User: Which surface of the target, a FecR family protein from Alcaligenes xylosoxydans xylosoxydans, does this 70-residue minibinder cover?

Target: MDMNTQTSIALRSEQPGALRVELIAGEAAFDGQSSSAALTVVAGRGSAEARGARFELRNLDGTVCVTCLSGSVRVALGNGATVLGPNQRLFYDRRGLGAVQQIDPAETSAWRQGSLVFRNTPLAEVVAEINRYRRGRVVLLDGARGASALSGRFEIRDTDKVLVQIEKAFGLSATHLPGNVVVLA

Starting binder: DYHGYHPNPNFTKKQREATELAVFFHLAYARELEERKKRGESEEELEKFEKEHEKEFDKILEKAYKIFAQ

Predicted starting complex, target first:
């Protein structure tokens, strides 16, 4: 189990063949490849359960990202559940389970290193990705410029550098508002 | 009136007005949020207020998106 420096985790229970932990905050990677035990990770209002899988979770203020690297991971929230296969990801929060997304293995590797990598990525998608890792929200009002592409590597914890590049590359202005809200227009 | 808002000089009048509405609506929310914190409202009350703001803010943003798409 790998954790970053801002991660809080608690052991919830341990029984033969079953381990239950809670990811209270931060990011953690779980590697069950050498174990037959079921692992359940509780985060926010939902959970991820796997046996023999490699997967990662991030809990930022109750928005949870679950990424499956190998095997399969069952993600449950309330009465809903879905299964992630390799290189699949979803987000959930108190509003529900998001859609299953396919991710580029290169992006998966960069994520583990705390990076976001954009390769000729439409601006609308760049803003959507920033919003998954950031407290507060970035609002892109000029949708016509959303088709223009951005390339670069950025630290997940410093998404404001992405905003600077967007301003320079697309001639947009970023207005920073209380609550970490940014309006790009 | 507002903190650091600098309108894009290339905006049409409608684009500027839509952007200003979104900015000013959020600033008014932020001012009211601070007042509620000073009055000692609970985390649950503040979260409800934040959720209500997000819903109305999304409506304002939807109108702005349509203006920028013209």
């Amino acid at each position: 189990m790998d954790m970053n420096t801002q991660t809080s985790i608690a052991l919830r229970s341990e029984q033969p063949g079953a381990l239950r932990v809670e990811l209270i905050a931060g990011e953690a990677a779980f590697d069950g490849q050498s174990s037959s035990a079921a692992l359940t990770v509780v985060a926010g209002r939902g959970s991820a359960e796997a046996r023999g899988a490699r997967f990662e979770l991030r809990n930022l203020d109750g928005t949870v990202c679950v990424t499956c690297l190998s095997g399969s991971v069952r993600v449950a929230l309330g009465n809903g559940a879905t299964v992630l296969g390799p290189n699949q990801r979803l987000f959930y929060d108190r509003r529900g389970l998001g859609a299953v997304q396919q991710i580029d293995p290169a992006e998966t590797s960069a994520w583990r290193q705390g990076s976001l990598v954009f390769r000729n990525t439409p601006l609308a998608e760049v803003v959507a990705e920033i919003n998954r890792y950031r407290r507060g929200r970035v609002v892109l009002l000029d949708g016509a410029r959303g088709a223009s592409a951005l390339s670069g590597r950025f630290e997940i914890r410093d998404t404001d550098k992405v905003l600077v590049q967007i301003e320079k590359a697309f001639g947009l202005s970023a207005t920073h508002l209380p609550g970490n809200v940014v309006v790009l227009a | 009136d507002y903190h650091g808002y600098h309108p894009n000089p290339n905006f049409t009048k409608k684009q500027r007005e839509a952007t200003e509405l979104a900015v000013f609506f959020h600033l008014a929310y932020a001012r009211e949020l601070e007042e509620r914190k000073k009055r000692g409202e609970s985390e649950e009350e503040l979260e409800k207020f934040e959720k209500e703001h997000e819903k109305e803010f999304d409506k304002i943003l939807e109108k702005a998106y349509k203006i920028f798409a013209q």

Model: Its two helices and opening loop cover target strands and adjoining loops, mainly R137 to D142 and T175 to A185. All structures and outcomes here are model predictions, so experiments might show something different.

User: Do the binder substitutions V to F at position 23 and L to I at position 61 weaken or strengthen predicted binding?

Model: They weaken it. In the first helix, F23 packs against target T175, L177 and V183, where valine only grazed L177. In the second, I61 adds target L141 to leucine's contact with V139. But binder N8, L27 and F68 each lose a contact, so the ring may unsettle the fit. The starting design remains the parent, the best so far.

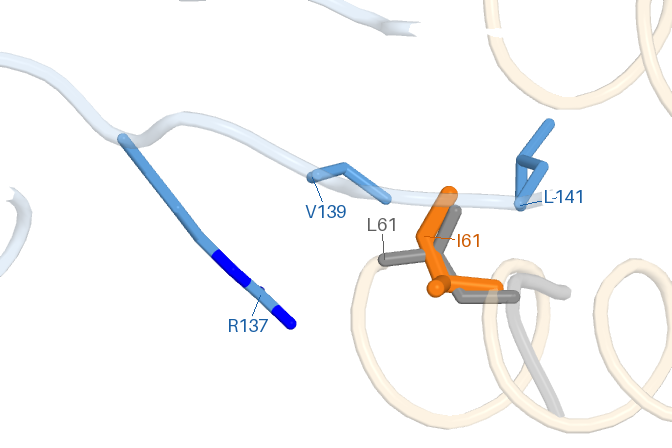
L to I at position 61 near target R137, V139 and L141, with the old side chain gray, the new one orange and target residues blue. In every panel, a dashed line is a polar contact in that particular model; only those that persist from model to model count as bonds in the text.

User: Claim: a mutant with N to L at position 8 and H to M at position 26 binds about as well as the parent. True or false?

Model: False; it is predicted to bind far worse, with no reliable placement. Binder N8, in the opening loop, hydrogen-bonds to the target backbone at G171 and A185. Binder H26 does so at P178 while touching L177 and V181. Neither replacement side chain can make those bonds, a plausible cause.

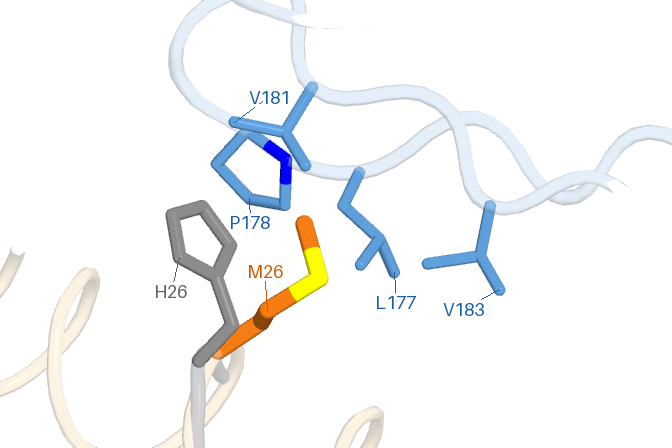
H to M at position 26, overlaid on the parent's pose, near target L177, P178 and V181.

User: After V to I at position 23, K to R at position 51 and E to A at position 62, does the binder bind more or less avidly?

Model: More avidly, the predictions suggest, and this mutant becomes the parent. I23 settles against target T175 and L177. K51 sat near the like-charged target R94, whereas R51 just brushes R95. Position 62 has no lasting contact either way, and binder N8 loses its bond to target A185. Fuller packing or less repulsion could help, but neither is isolated.

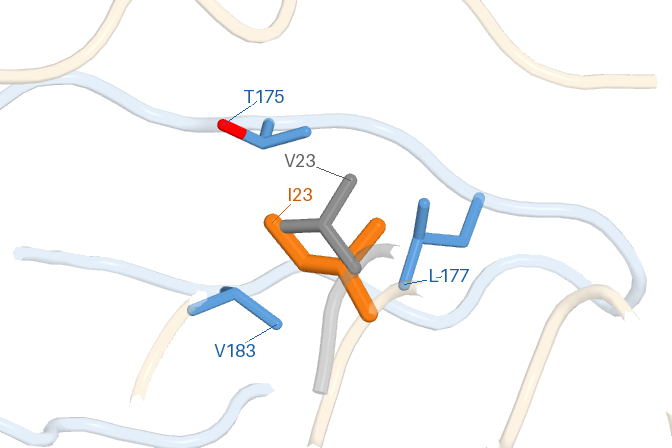
V to I at position 23 near target T175, L177 and V183.

User: Is a mutant with E to Q at position 43 and D to H at position 58 a stronger or weaker binder than the parent?

Model: Weaker, as modelled. On the binder's second helix, E43 pairs with target R45 and D58 with target R137. Both salt bridges vanish, which probably outweighs a new backbone hydrogen bond from binder G4 to target S173.

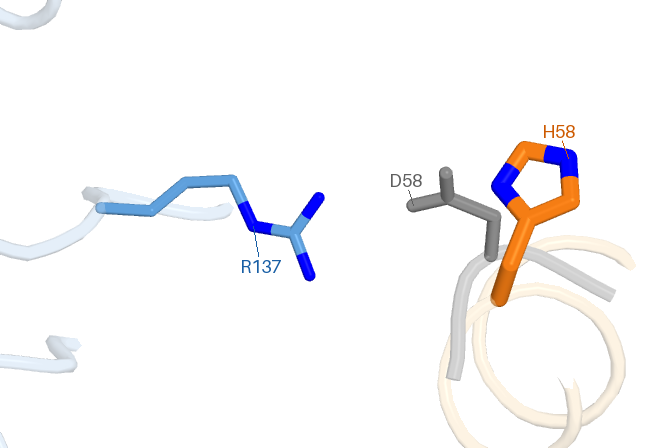
D to H at position 58 near target R137.

User: Do D to E at position 1, L to Y at position 61 and F to S at position 68 weaken or strengthen binding?

Model: They weaken predicted binding greatly, leaving no dependable pose. Binder D1 only skims the target, but L61 rests on target V139 and F68 on L141 and D142. Tyrosine may crowd the first spot while serine leaves the second uncovered.

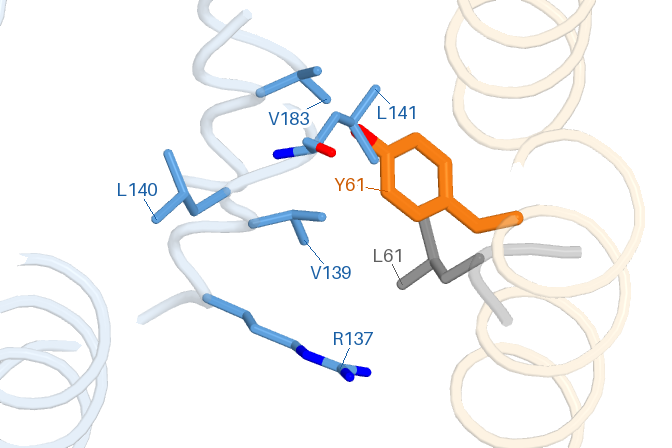
L to Y at position 61, overlaid on the parent's pose, near target R137, V139 and L141.

User: Claim: D to Y at position 1, H to I at position 26 and E to W at position 47 leave binding about equal. True or false?

Model: False; computed binding is far worse, and the binder shifts. Y1 makes no lasting contact. I26 keeps target L177 but loses V181 and histidine's bond to P178. W47 gives up glutamate's salt bridge to target R45 and contact with R94, lying against Y133, R134 and R135 instead. The new packing apparently cannot replace those polar anchors.

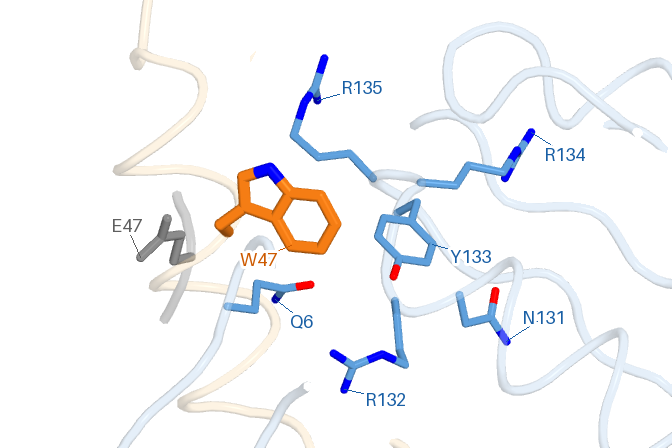
E to W at position 47, with the parent overlaid on the new pose, near target Y133, R134 and R135.

User: With D to V at position 1, N to I at position 8 and F to E at position 57, is binding more or less avid?

Model: Much less avid in the prediction, with no settled pose. The original residues touch the target only lightly: D1 around P178, N8 at A185, and F57 at R137 and V181. Those contacts don't explain so large a loss.

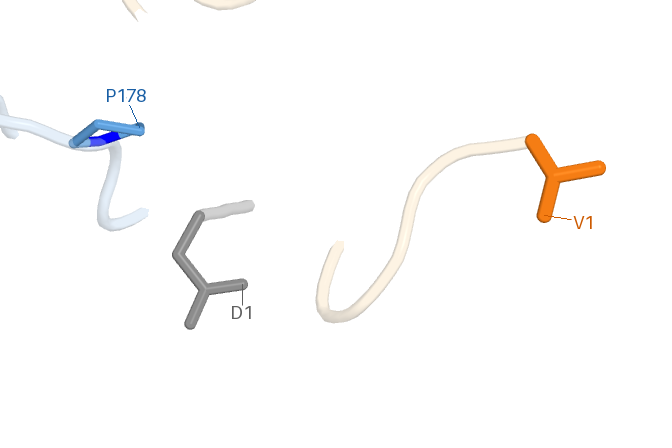
D to V at position 1, overlaid on the parent's pose, near target P178.

User: Is a mutant with I to K at position 23, E to R at position 47 and E to D at position 54 stronger or weaker?

Model: Far weaker, by prediction, and it cannot be placed reliably. Lysine brings charge to where I23 meets target T175 and L177. Arginine reverses the charge that pairs with target R45, and aspartate shortens the side chain that pairs with target R95. Any of these could contribute.

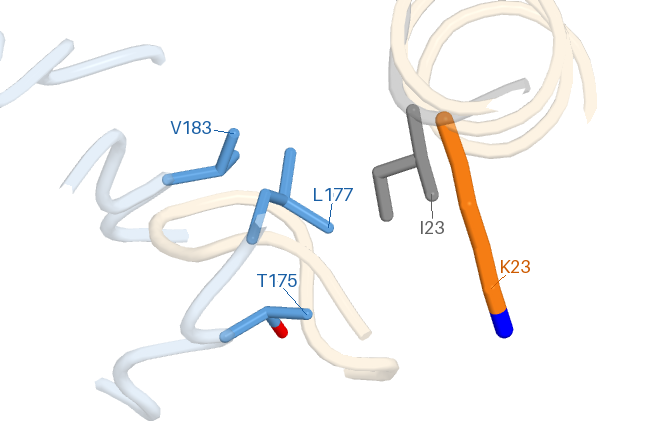
I to K at position 23, overlaid on the parent's pose, near target T175, L177 and V183.

User: Do G to N at position 4 and F to N at position 24 weaken or strengthen binding?

Model: Neither; predicted binding holds steady, and the parent stays. N4 hydrogen-bonds to the backbone of target H176, where glycine merely grazed T175. Position 24 has no lasting target contact either way. The added bond brings no evident net gain.

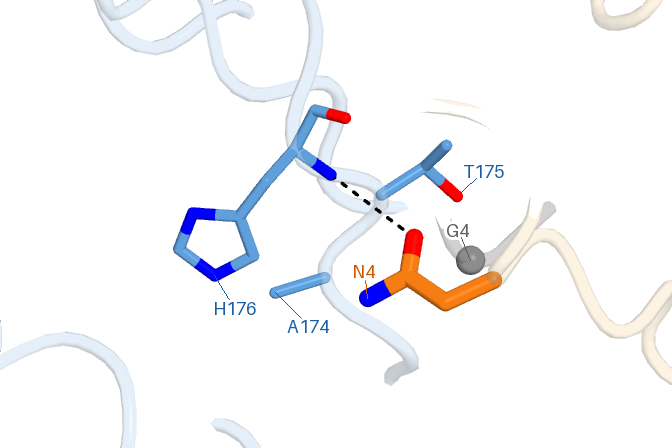
G to N at position 4 near target A174, T175 and H176.

User: Claim: a mutant with E to K at position 50 and E to L at position 54 matches the parent. True or false?

Model: False; it is expected to bind worse. Binder E50 forms a salt bridge with target R94, and E54 with target R95. Neither replacement keeps contact, suggesting that this positive loop favors acidic partners.

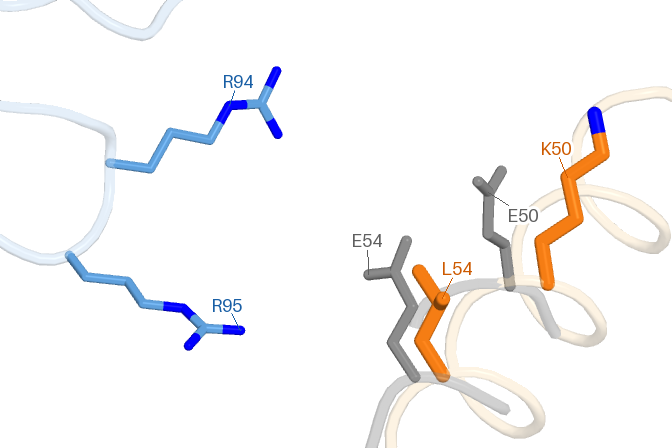
E to K at position 50 and E to L at position 54 near target R94 and R95.

User: After F to M at position 57, L to F at position 61 and Y to G at position 65, is binding more or less avid?

Model: Less avid, as computed. M57 loses phenylalanine's light contacts, while F61 extends from target V139 to R137 and L141. Y65 covered target V139 and L141, but glycine hardly reaches L141. Binder R51 also nears the like-charged target R94. Losing the tyrosine ring may cost more than F61 supplies.

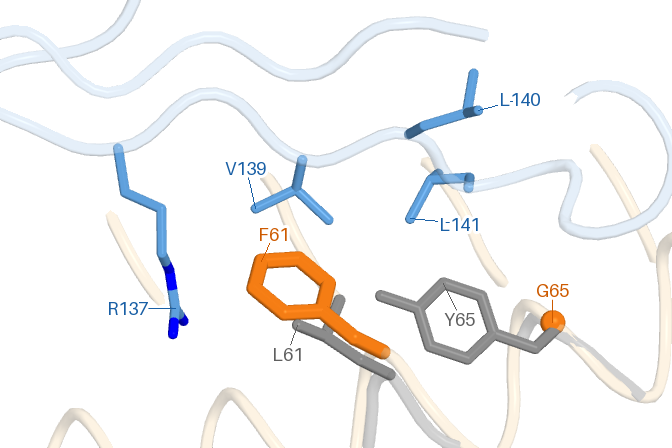
L to F at position 61 and Y to G at position 65 near target R137, V139 and L141.

User: Is a mutant with Y to F at position 5 and L to F at position 27 stronger or weaker?

Model: Weaker, in the prediction. Position 5 still brushes target T175, position 27 still sits on target L177 and P178, and binder H26 gains packing against P178. The contacts leave the decline unexplained.

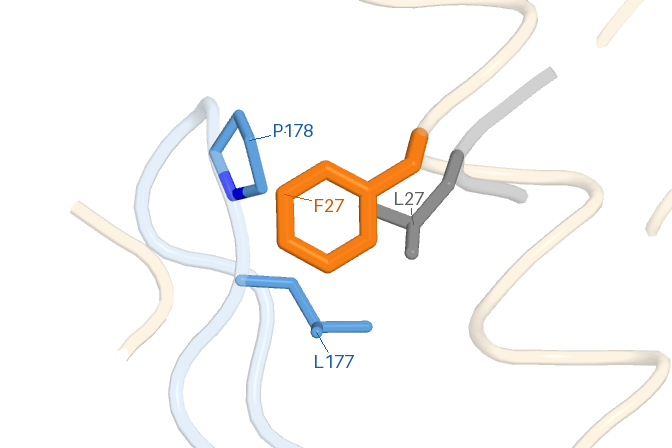
L to F at position 27 near target L177 and P178.

User: Do G to H at position 4, N to I at position 8 and D to N at position 58 weaken or strengthen binding?

Model: They weaken modelled binding sharply, and no trustworthy pose emerges. Binder G4 and N8 only skim the target, but neutralizing D58 removes the charge paired with target R137. Every mutant so far with a hydrophobic position 8 also loses its pose, so asparagine may shape the loop, though it never changes alone.

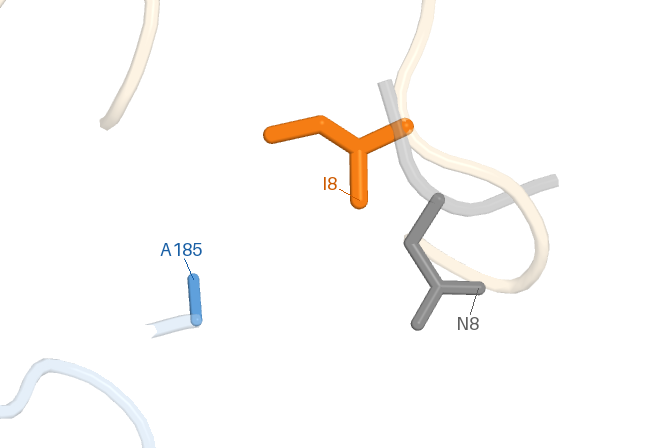
N to I at position 8, overlaid on the parent's pose, near target A185.

User: Claim: F to L at position 49 and L to V at position 61 leave binding about equal. True or false?

Model: False; this mutant is predicted to bind better and becomes the parent. Position 49 has no lasting target contact either way. V61 touches target L141 as well as V139, binder F57 now meets V139, and binder Y65 reaches L140 and D142. Isoleucine and phenylalanine at 61 also reached L141, so valine's advantage may be a smaller size that lets its neighbors settle. L49 could contribute too.

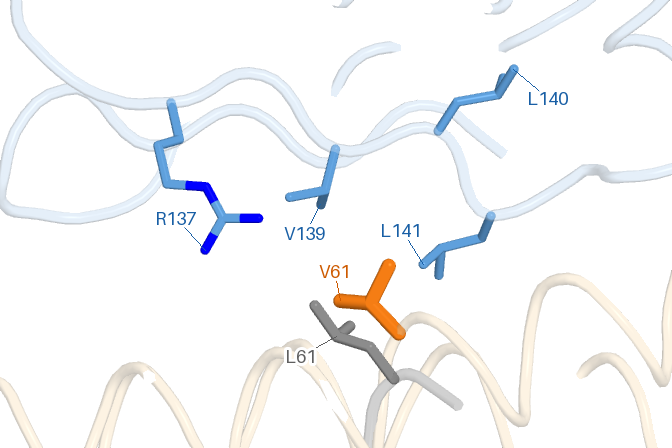
L to V at position 61 near target V139, L140 and L141.

User: After D to I at position 1, Y to I at position 65 and F to R at position 68, is binding more or less avid?

Model: Less avid, the predictions indicate. Position 1 remains peripheral. I65 touches only target L141, where tyrosine spanned L140, D142 and G143. R68 gains a salt bridge to target D142 and a bond to A185's backbone but leaves L141, and binder A69 loses target G143. Broad aromatic coverage seems worth more than these polar gains.

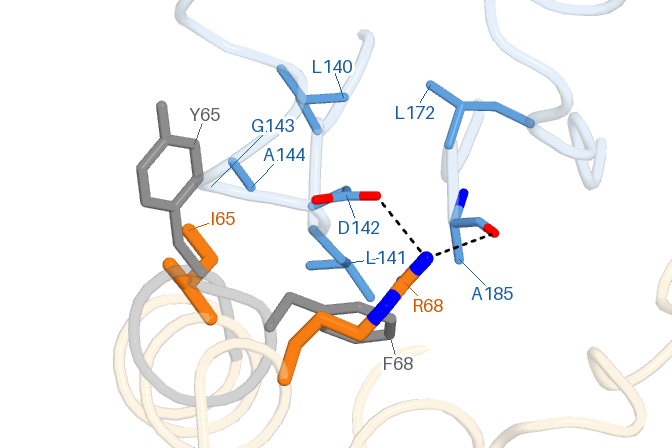
Y to I at position 65 and F to R at position 68 near target L141, D142, G143 and A185.

User: Is a mutant with I to H at position 23 and F to M at position 68 stronger or weaker?

Model: Far weaker, as predicted. H23 reaches target L177 and V183 as well as T175, while M68 keeps target L141 but loses D142. Like phenylalanine before it, histidine at 23 touches more in a poorer design, so rings may fit badly there, though M68 could share the blame.

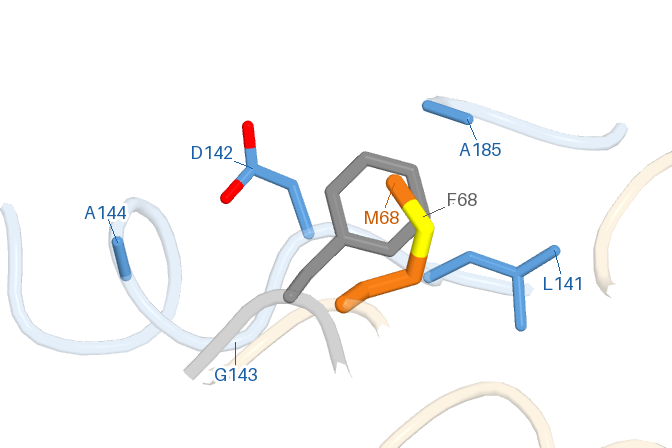
F to M at position 68 near target L141 and D142.

User: Do F to G at position 11, A to I at position 22 and Y to Q at position 65 weaken or strengthen binding?

Model: They weaken predicted binding. G11 loses phenylalanine's contact with target A185, while I22 packs on target L141, which alanine only grazed. Q65 bonds to target L140's backbone and touches L141 but abandons D142 and G143. Binder T19, V61 and A64 all lose L141, probably offsetting scattered gains elsewhere.

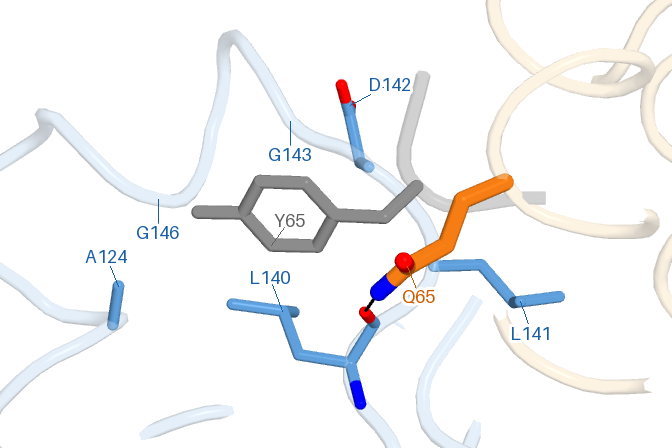
Y to Q at position 65 near target L140, L141, D142 and G143.

User: Which design comes out best, and what does this target want?

Model: The best carries I23, L49, R51, V61 and A62. It has a confidently modelled interface and is predicted to bind far better than the starting design.

Final binder: DYHGYHPNPNFTKKQREATELAIFFHLAYARELEERKKRGESEEELEKLEREHEKEFDKIVAKAYKIFAQ

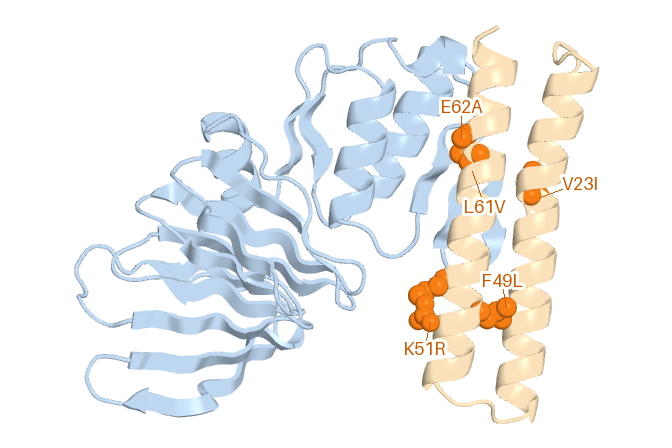
The final complex, with the target pale blue, the binder pale orange and side chains that differ from the start as orange spheres.

The predictions favor snug packing on two patches, though these substitutions are never tested singly. Against target T175 to V181, they favor binder I23 and L27, with H26 bonding to P178's backbone. Against target V139 to G143, they favor a compact V61 beside aromatic F57, Y65 and F68, supported by T19 and A64. Binder F11 covers target A185.

The target's arginines appear to want acidic partners: binder D58 for R137, and E54 for the R94 and R95 loop, where it finally pairs with R94. The predictions discourage removing these or the nearby glutamates, placing rings or positive charge at 23, putting bulk at 61, making position 8 hydrophobic, or trading away the rings at 65 and 68, even for new polar bonds.